The binder, an antibody Fv, covers a surface of a DUF4440 domain-containing protein made of strands, a neighbouring helix and a loop. All structures and binding outcomes here come from a prediction model, not from measurement.

Target: MNAIIIPSLSLLLSLEEGVWRAFVAGDADADAALLDDDFVGVYASGFSNRDEHVAPLRAGPAAVRYQLDQARLVWAAPGAGLLSYRAQWLRPNAEQEETMYISSLWLRRDGRWRNLFSQDTPVP

Starting binder: VH: EVQLVESGGGLVQPGGSLRLSCAASGYTFDDDLINWVRQAPGKGLEWMGWIQTISGYTIYADSVKGRFTFSLDTSKSTAYLQMNSLRAEDTAVYYCAREYSLRGLDYWGQGTLVTVSS VL: DIQMTQSPSSLSASVGDRVTITCKASQNINNFLAWYQQKPGKAPKALIYSASTLQSGVPYRFSGSGSGTDFTLTISSLQPEDFATYYCQQTLSRRETFGQGTKVEIK

Backbone model:
């Protein structure tokens, strides 16, 4: 039993980039596969569950382009890690790039890493 | 290695049409923007717009909106620029360039010359 | 559209000189600025993105600085291969715009 993996910064960032690639691709199934059944997103628009996070991607991409930087591993334990980073990105139909600071909690469940929690802090 | 190759330039009369191609290789053609940029003889760079390779979503500069159309053939990793109702002021070298992430236009084609003259 | 104004329009310099080129945006563009080099008859080449980050393979004598509206490209010790035209570009807006260019010539 491969029970105890303490995630590295590069592992968590790679998982987070998987979500962002799903945004660019409009790939609802890829997004869903990375989210935990009990996912909670905390956004300026309010709370989001897994289905609400995934559903917009069935209508197309959620991002035109993005860049992640300033990543840090805030906390890690066996089977869990908290990643914080800066995102700069352009949404479809937006005139200009946005900047956000994002925190994401990843858990290992059933042999796979799943995003349990994400919170965005927009830069005014 | 990432490469972009433009083709399809040439001499065309005012009011005519021309289609340029931008063939991409050396990377997966599905997570970037292909920008079109032109440069009139002796002049600076003019941004014309871009197309998102995964979706076909397009943004055009005002100077070409309505006359020029971007499109894709993803099975050939190729972007197209359809130019209609050409005018003398459209004479330029036309470049395609890849925009990946916020890294600007990191790879450029060699350019193809379009001359609009009677 | 966001206007980008470069200065000077041209300059003459000798090999070994420190060269500075400025780019001013018509509004705050944060750090969403790129720099390009173009030699005659050639396609532009990317130098810098995000105002100060060097593209891969670009020599360290090139550097970028600034944020907001005022940006600078610096060549610390000009080399023969650096005689070219340099362009800035804002990438804040989905409607990306170039500066008019700065030609660097042999003195």
């Amino acid at each position: 039993m491969n029970a105890i993996i303490i995630p590295s910064l590069s592992l968590l960032l790679s998982l987070e980039e998987g979500v962002w690639r799903a945004f660019v691709a409009g790939d609802a199934d890829a997004d869903a596969a990375l989210l935990d059944d009990d996912f909670v997103g905390v956004y300026a628009s309010g709370f989001s569950n897994r289905d609400e996070h995934v559903a917009p991607l069935r209508a197309g991409p959620a991002a035109v382009r993005y860049q992640l930087d300033q990543a840090r591993l805030v906390w890690a334990a066996p089977g869990a890690g908290l990643l914080s980073y800066r995102a700069q990105w352009l949404r479809p139909n937006a005139e200009q790039e946005e900047t956000m600071y994002i925190s994401s909690l990843w858990l290992r469940r059933d042999g796979r890493w799943r995003n349990l929690f994400s919170q965005d802090t927009p830069v005014p | 290695e990432v490469q972009l190759v433009e083709s399809g330039g040439g001499l065309v009369q005012p009011g005519g049409s021309l289609r340029l191609s931008c063939a991409a290789s050396g990377y997966t053609f599905d997570d970037d923007l292909i920008n079109w940029v032109r440069q009139a003889p002796g002049k600076g760079l003019e941004w014309m717009g871009w197309i998102q390779t995964i979706s076909g979503y397009t943004i055009y500069a005002d100077s070409v909106k309505g006359r020029f159309t971007f499109s894709l053939d993803t099975s050939k990793s190729t972007a197209y620029l359809q130019m209609n109702s050409l005018r003398a002021e459209d004479t330029a070298v036309y470049y395609c360039a890849r925009e990946y992430s916020l890294r600007g236009l990191d790879y450029w084609g060699q350019g193809t010359l379009v001359t609009v003259s009677s | 559209d966001i206007q980008m104004t470069q200065s000077p329009s041209s300059l003459s310099a000798s090999v070994g000189d420190r060269v500075t080129i400025t780019c001013k945006a018509s509004q705050n563009i944060n750090n969403f600025l790129a720099w390009y080099q173009q030699k005659p008859g050639k396609a532009p080449k990317a130098l810098i993105y995000s105002a100060s980050t060097l593209q891969s393979g670009v020599p360290y004598r090139f550097s970028g600085s600034g944020s907001g509206t005022d940006f600078t490209l610096t060549i610390s010790s000009l080399q023969p291969e650096d005689f070219a035209t340099y362009y800035c570009q804002q990438t804040l807006s989905r409607r990306e715009t170039f500066g008019q260019g700065t030609k660097v010539e042999i003195k």

Numbering is sequential along each chain. H: and L: mark the binder's heavy and light chains; unprefixed residues are the target's.

Problem: True or false: leucine in place of H:Ile54, glutamine in place of H:Glu99 and lysine in place of L:Arg94 weaken predicted binding?

Solution: False, it strengthens, and this design becomes the running best. H:Leu54 reaches beyond Ala25 to Arg21 and Val24, while H:Gln99 gives up a salt bridge to Arg65. L:Lys94 keeps the Leu90 contact and Glu95 salt bridge. Broader helix coverage may help, but no mutation is tested alone.

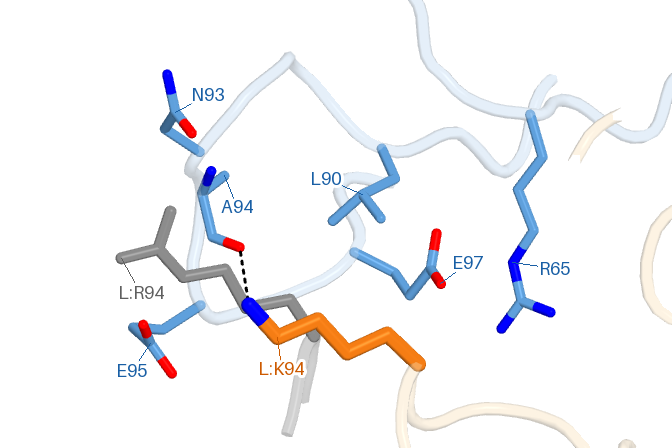
Lysine in place of L:Arg94 near Leu90 and Glu95, with the old side chain gray, the new orange and target residues blue. Throughout, dashed lines are the polar contacts of just the one model drawn; the description keeps to bonds found in a majority of the models.

Problem: Is my colleague right that asparagine in place of H:Asp31 makes predicted binding poorer?

Solution: No, it is stronger, and the mutation is kept. The amide preserves the hydrogen bond to Tyr66 but loses the packing and salt bridge with Arg21. A neutral group may be cheaper to bury here.

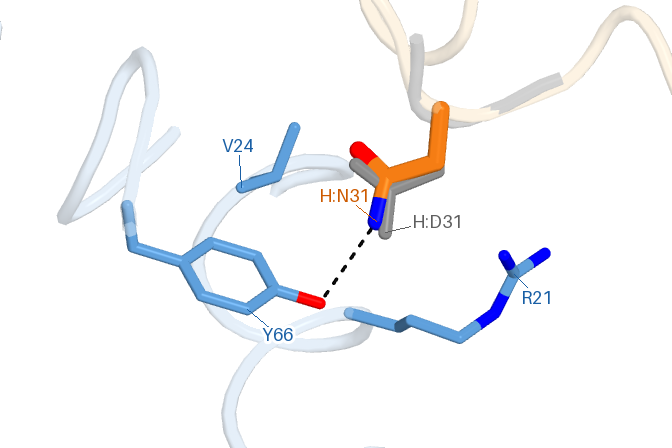
Asparagine in place of H:Asp31, with Arg21, Val24 and Tyr66.

Problem: Is glycine in place of H:Ser101, with arginine in place of L:Leu92, an improvement or a regression?

Solution: A predicted improvement, and both carry forward. Where leucine only rested against Glu97, L:Arg92 adds a salt bridge and reaches Gln96. H:Gly101 loses serine's packing against Gln67, but H:Tyr100 now hydrogen-bonds to Leu68's backbone, and H:Arg103's backbone to Gln67. Glycine may let the loop settle, though either mutation could explain the gain.

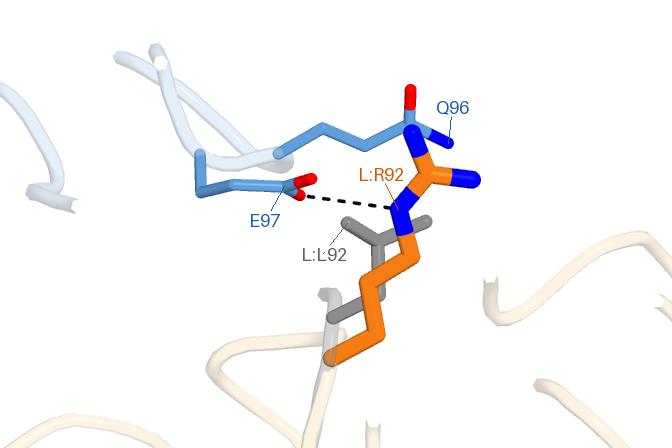
Arginine in place of L:Leu92, with Gln96 and Glu97.

Problem: What is your verdict on lysine in place of H:Gly101 with tyrosine in place of L:Arg92: help, hindrance or neither?

Solution: A hindrance to predicted binding. H:Lys101 gains a salt bridge to Glu17, but its neighbours lose their bonds to Leu68 and Gln67. L:Tyr92 still touches Glu97 but cannot pair with its charge. Either loss may outweigh the new bridge.

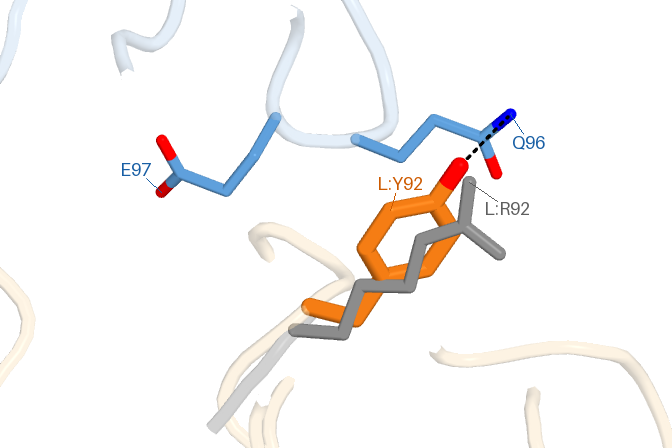
Tyrosine in place of L:Arg92, with Gln96 and Glu97.

Problem: Which word describes the predicted effect of proline in place of H:Leu33, tryptophan in place of H:Tyr100 and serine in place of H:Gly101?

Solution: Decline. H:Pro33 still meets Arg65 and H:Ser101 touches Gln67, but H:Trp100 only grazes Gln67 and lacks the Leu68 bond. The bulkier loop may fit this strand less well.

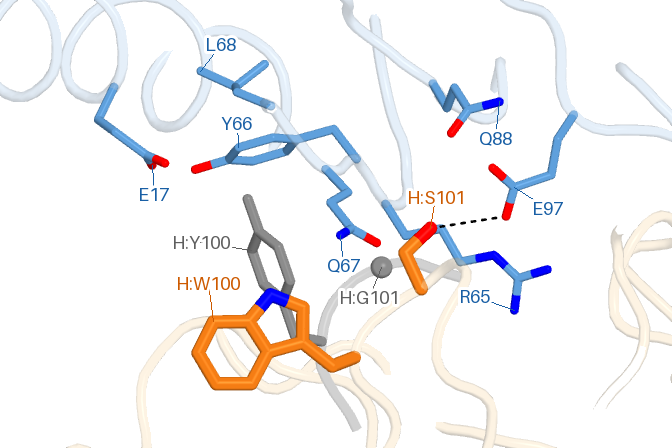
Serine in place of H:Gly101 and tryptophan in place of H:Tyr100, near Gln67 and Leu68.

Problem: What do tyrosine in place of H:Leu102 and arginine in place of L:Ser93 do to binding?

Solution: Nothing notable; predicted binding holds steady, and the running best stays. H:Tyr102 keeps leucine's contacts and adds Arg65, while L:Arg93 hydrogen-bonds to Gln96. Losses elsewhere, at Glu97 and Leu90, may offset these gains.

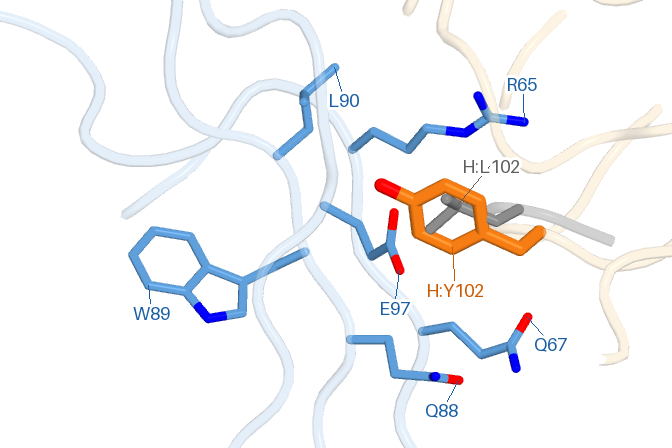
Tyrosine in place of H:Leu102, with Arg65, Gln67, Gln88 and Glu97.

Problem: True or false: asparagine in place of H:Gln52, glutamate in place of H:Gln99 and isoleucine in place of H:Leu102 weaken predicted binding?

Solution: True, it weakens. H:Glu99 restores the Arg65 salt bridge, and H:Ile102 keeps leucine's partners. However, H:Asn52 trades Val24 packing for a bond to Val64's backbone, and H:Tyr100 loses Gln67 and Leu68, which may cost more than the bridge returns.

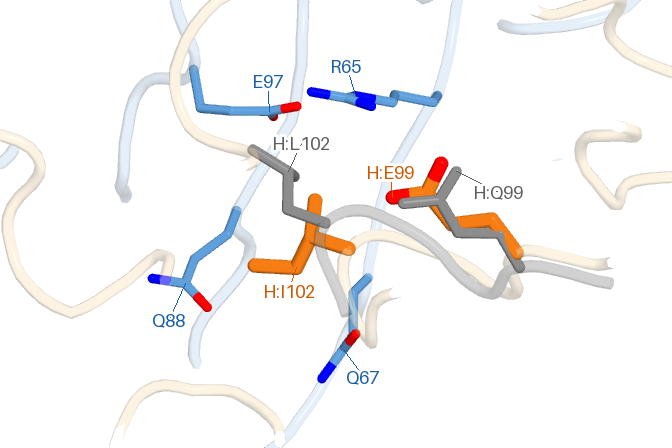
Isoleucine in place of H:Leu102 and glutamate in place of H:Gln99, near Arg65 and Gln67.

Problem: Does lysine in place of H:Arg103 bind more poorly than the running best, as my colleague thinks?

Solution: No, predicted binding is comparable, and arginine stays. Packing against Gln67 replaces a backbone hydrogen bond to it. H:Tyr100 loses its Gln67 and Leu68 contacts here too, so their loss alone probably does not explain other declines.

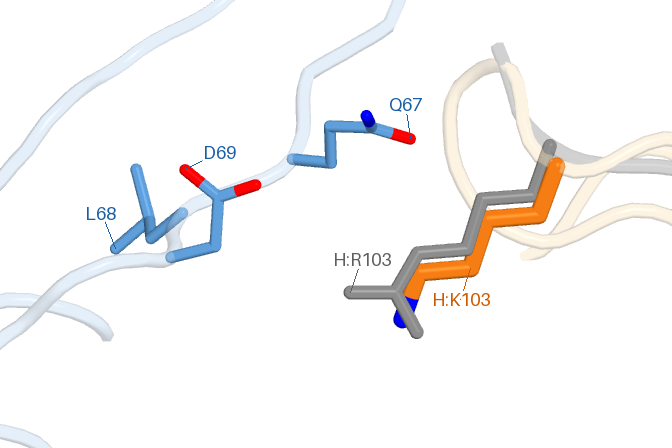
Lysine in place of H:Arg103, with Gln67, Leu68 and Asp69.

Problem: Are tyrosine in place of H:Asn31, alanine in place of H:Ser55 and valine in place of H:Leu102 an improvement or a regression?

Solution: A large predicted regression. H:Tyr31 lies against Arg21 and Tyr66 without asparagine's hydrogen bond, and H:Ala55 nearly loses Val24. H:Val102 keeps leucine's partners, which suggests, without proving, that the trouble lies on the helix side.

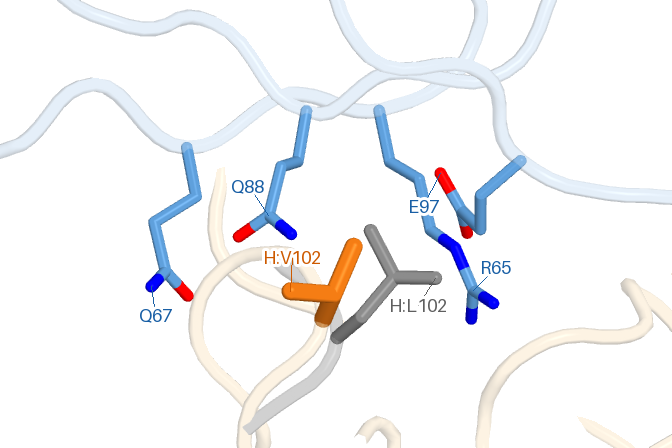
Valine in place of H:Leu102, with Gln67, Gln88 and Glu97.

Problem: Would you call methionine in place of H:Leu102, with tryptophan in place of L:Phe32, a help, a hindrance or neither?

Solution: A hindrance, by prediction. Both larger residues still meet Gln88 and Glu97, and H:Met102 adds Arg65. The contacts do not explain the decline.

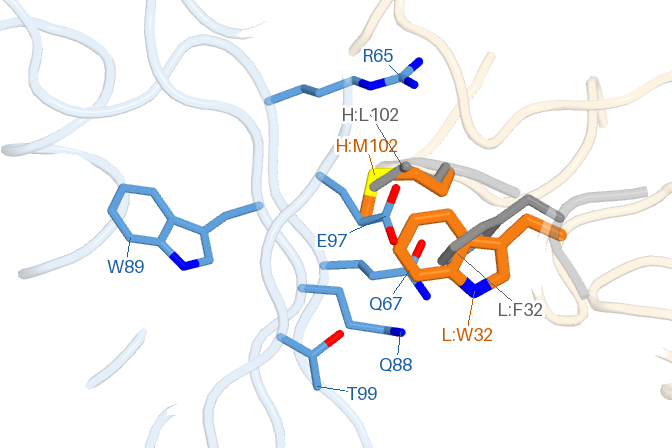
Methionine in place of H:Leu102 and tryptophan in place of L:Phe32, near Gln88 and Glu97.

Problem: What is predicted for asparagine in place of H:Asp30, aspartate in place of L:Ser93 and phenylalanine in place of L:Glu96?

Solution: Decline. It is a steep one. H:Asn30 loses the Arg21 salt bridge, and L:Phe96 touches Arg65 without balancing its charge. New hydrogen bonds from L:Asp93 to Arg65 and Gln96 apparently cannot replace those charge pairs.

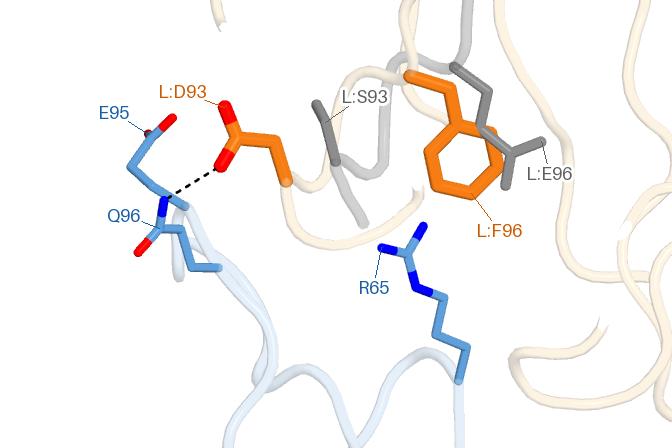
Aspartate in place of L:Ser93 and phenylalanine in place of L:Glu96, with Arg65, Glu95 and Gln96.

Problem: What do threonine in place of H:Asp30, aspartate in place of H:Asn31 and asparagine in place of L:Arg92 do to binding?

Solution: They weaken it in the model. H:Thr30 has no lasting contact and L:Asn92 only brushes Glu97, so both positions lose salt bridges. H:Asp31 keeps the Tyr66 bond but reverses an earlier favorable mutation. All three may contribute.

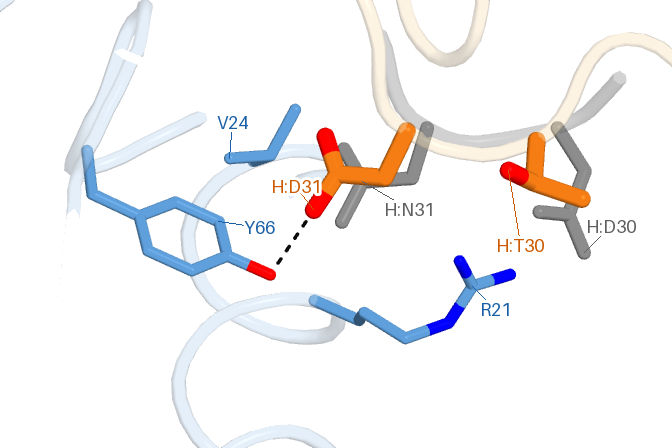
Aspartate in place of H:Asn31 and threonine in place of H:Asp30, near Arg21 and Tyr66.

Problem: True or false: valines in place of L:Thr91 and L:Glu96 weaken predicted binding?

Solution: True, it weakens. L:Val91 gains a backbone hydrogen bond to Arg65, but L:Val96 loses the salt bridge, and H:Trp50 no longer rests against that arginine. Again, Arg65 seems to favor an acidic light-chain partner.

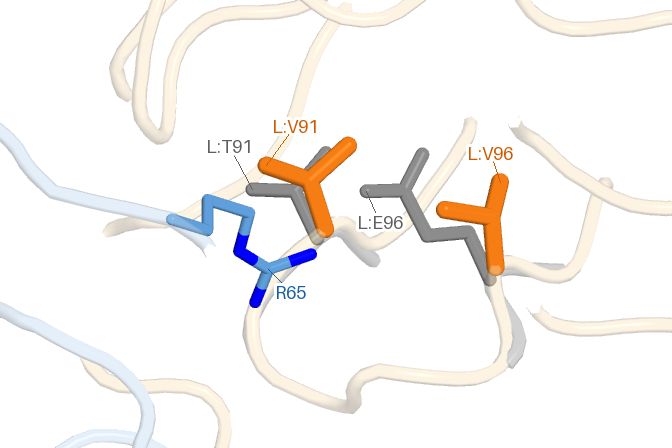
Valines in place of L:Thr91 and L:Glu96, with Arg65.

Problem: My colleague expects poorer binding from serine in place of H:Asn31 with methionine in place of H:Leu33; do you agree?

Solution: Yes, the prediction sides with your colleague. H:Met33 keeps the Arg65 contact, but H:Ser31 loses the Tyr66 hydrogen bond, perhaps because it is too short. Neither mutation is tested alone.

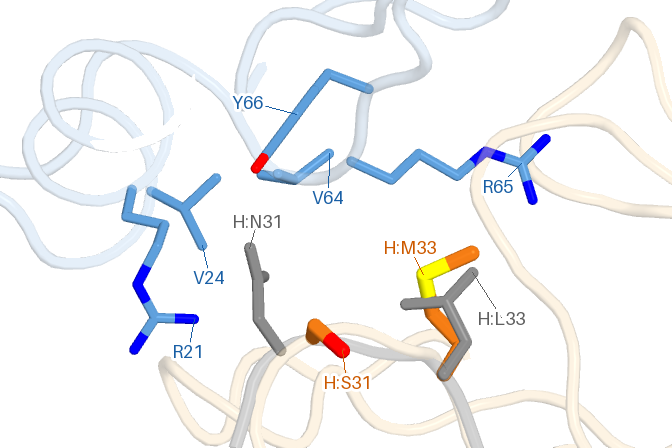
Serine in place of H:Asn31 and methionine in place of H:Leu33, near Arg65 and Tyr66.

The overall best is the third design, predicted to bind far better than the start, with a confidently modelled interface. It carries H:Asn31, H:Leu54, H:Gln99, H:Gly101, L:Arg92 and L:Lys94.

Final binder: VH: EVQLVESGGGLVQPGGSLRLSCAASGYTFDNDLINWVRQAPGKGLEWMGWIQTLSGYTIYADSVKGRFTFSLDTSKSTAYLQMNSLRAEDTAVYYCARQYGLRGLDYWGQGTLVTVSS VL: DIQMTQSPSSLSASVGDRVTITCKASQNINNFLAWYQQKPGKAPKALIYSASTLQSGVPYRFSGSGSGTDFTLTISSLQPEDFATYYCQQTRSKRETFGQGTKVEIK

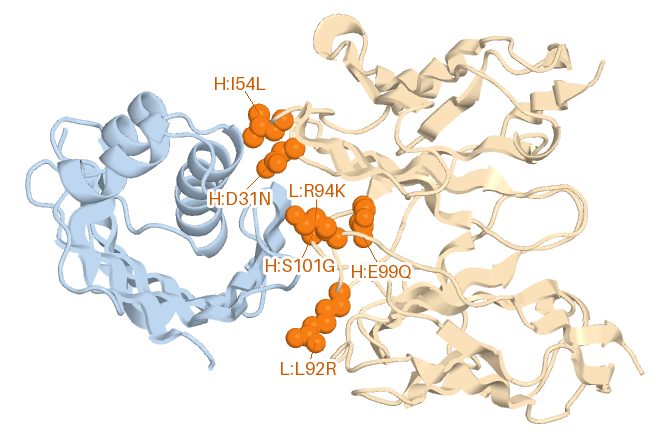
The final complex, with the target pale blue, the binder pale orange and side chains changed from the start as orange spheres.

Along the helix, the predictions favor an acid at H:30 for Arg21 and leucine at H:54 against Arg21, Val24 and Ala25. On the strands, they favor a neutral amide at H:31 for Tyr66, the only gain traced to a single mutation, and an acid at L:96 for Arg65, which H:Leu33 and H:Trp50 also touch. Glycine at H:101 suits the loop along Gln67, with H:Leu102 and L:Phe32 covering Gln88 and Glu97. The target's acidic loop appears to want positive partners: L:Arg92 for Glu97 and L:Lys94 for Glu95.

The predictions disfavor designs that remove the charges at H:30, L:92 or L:96, lose the Tyr66 hydrogen bond or add a side chain at H:101, although that evidence comes from combined mutations. Extra bulk or another salt bridge does not by itself ensure better predicted binding.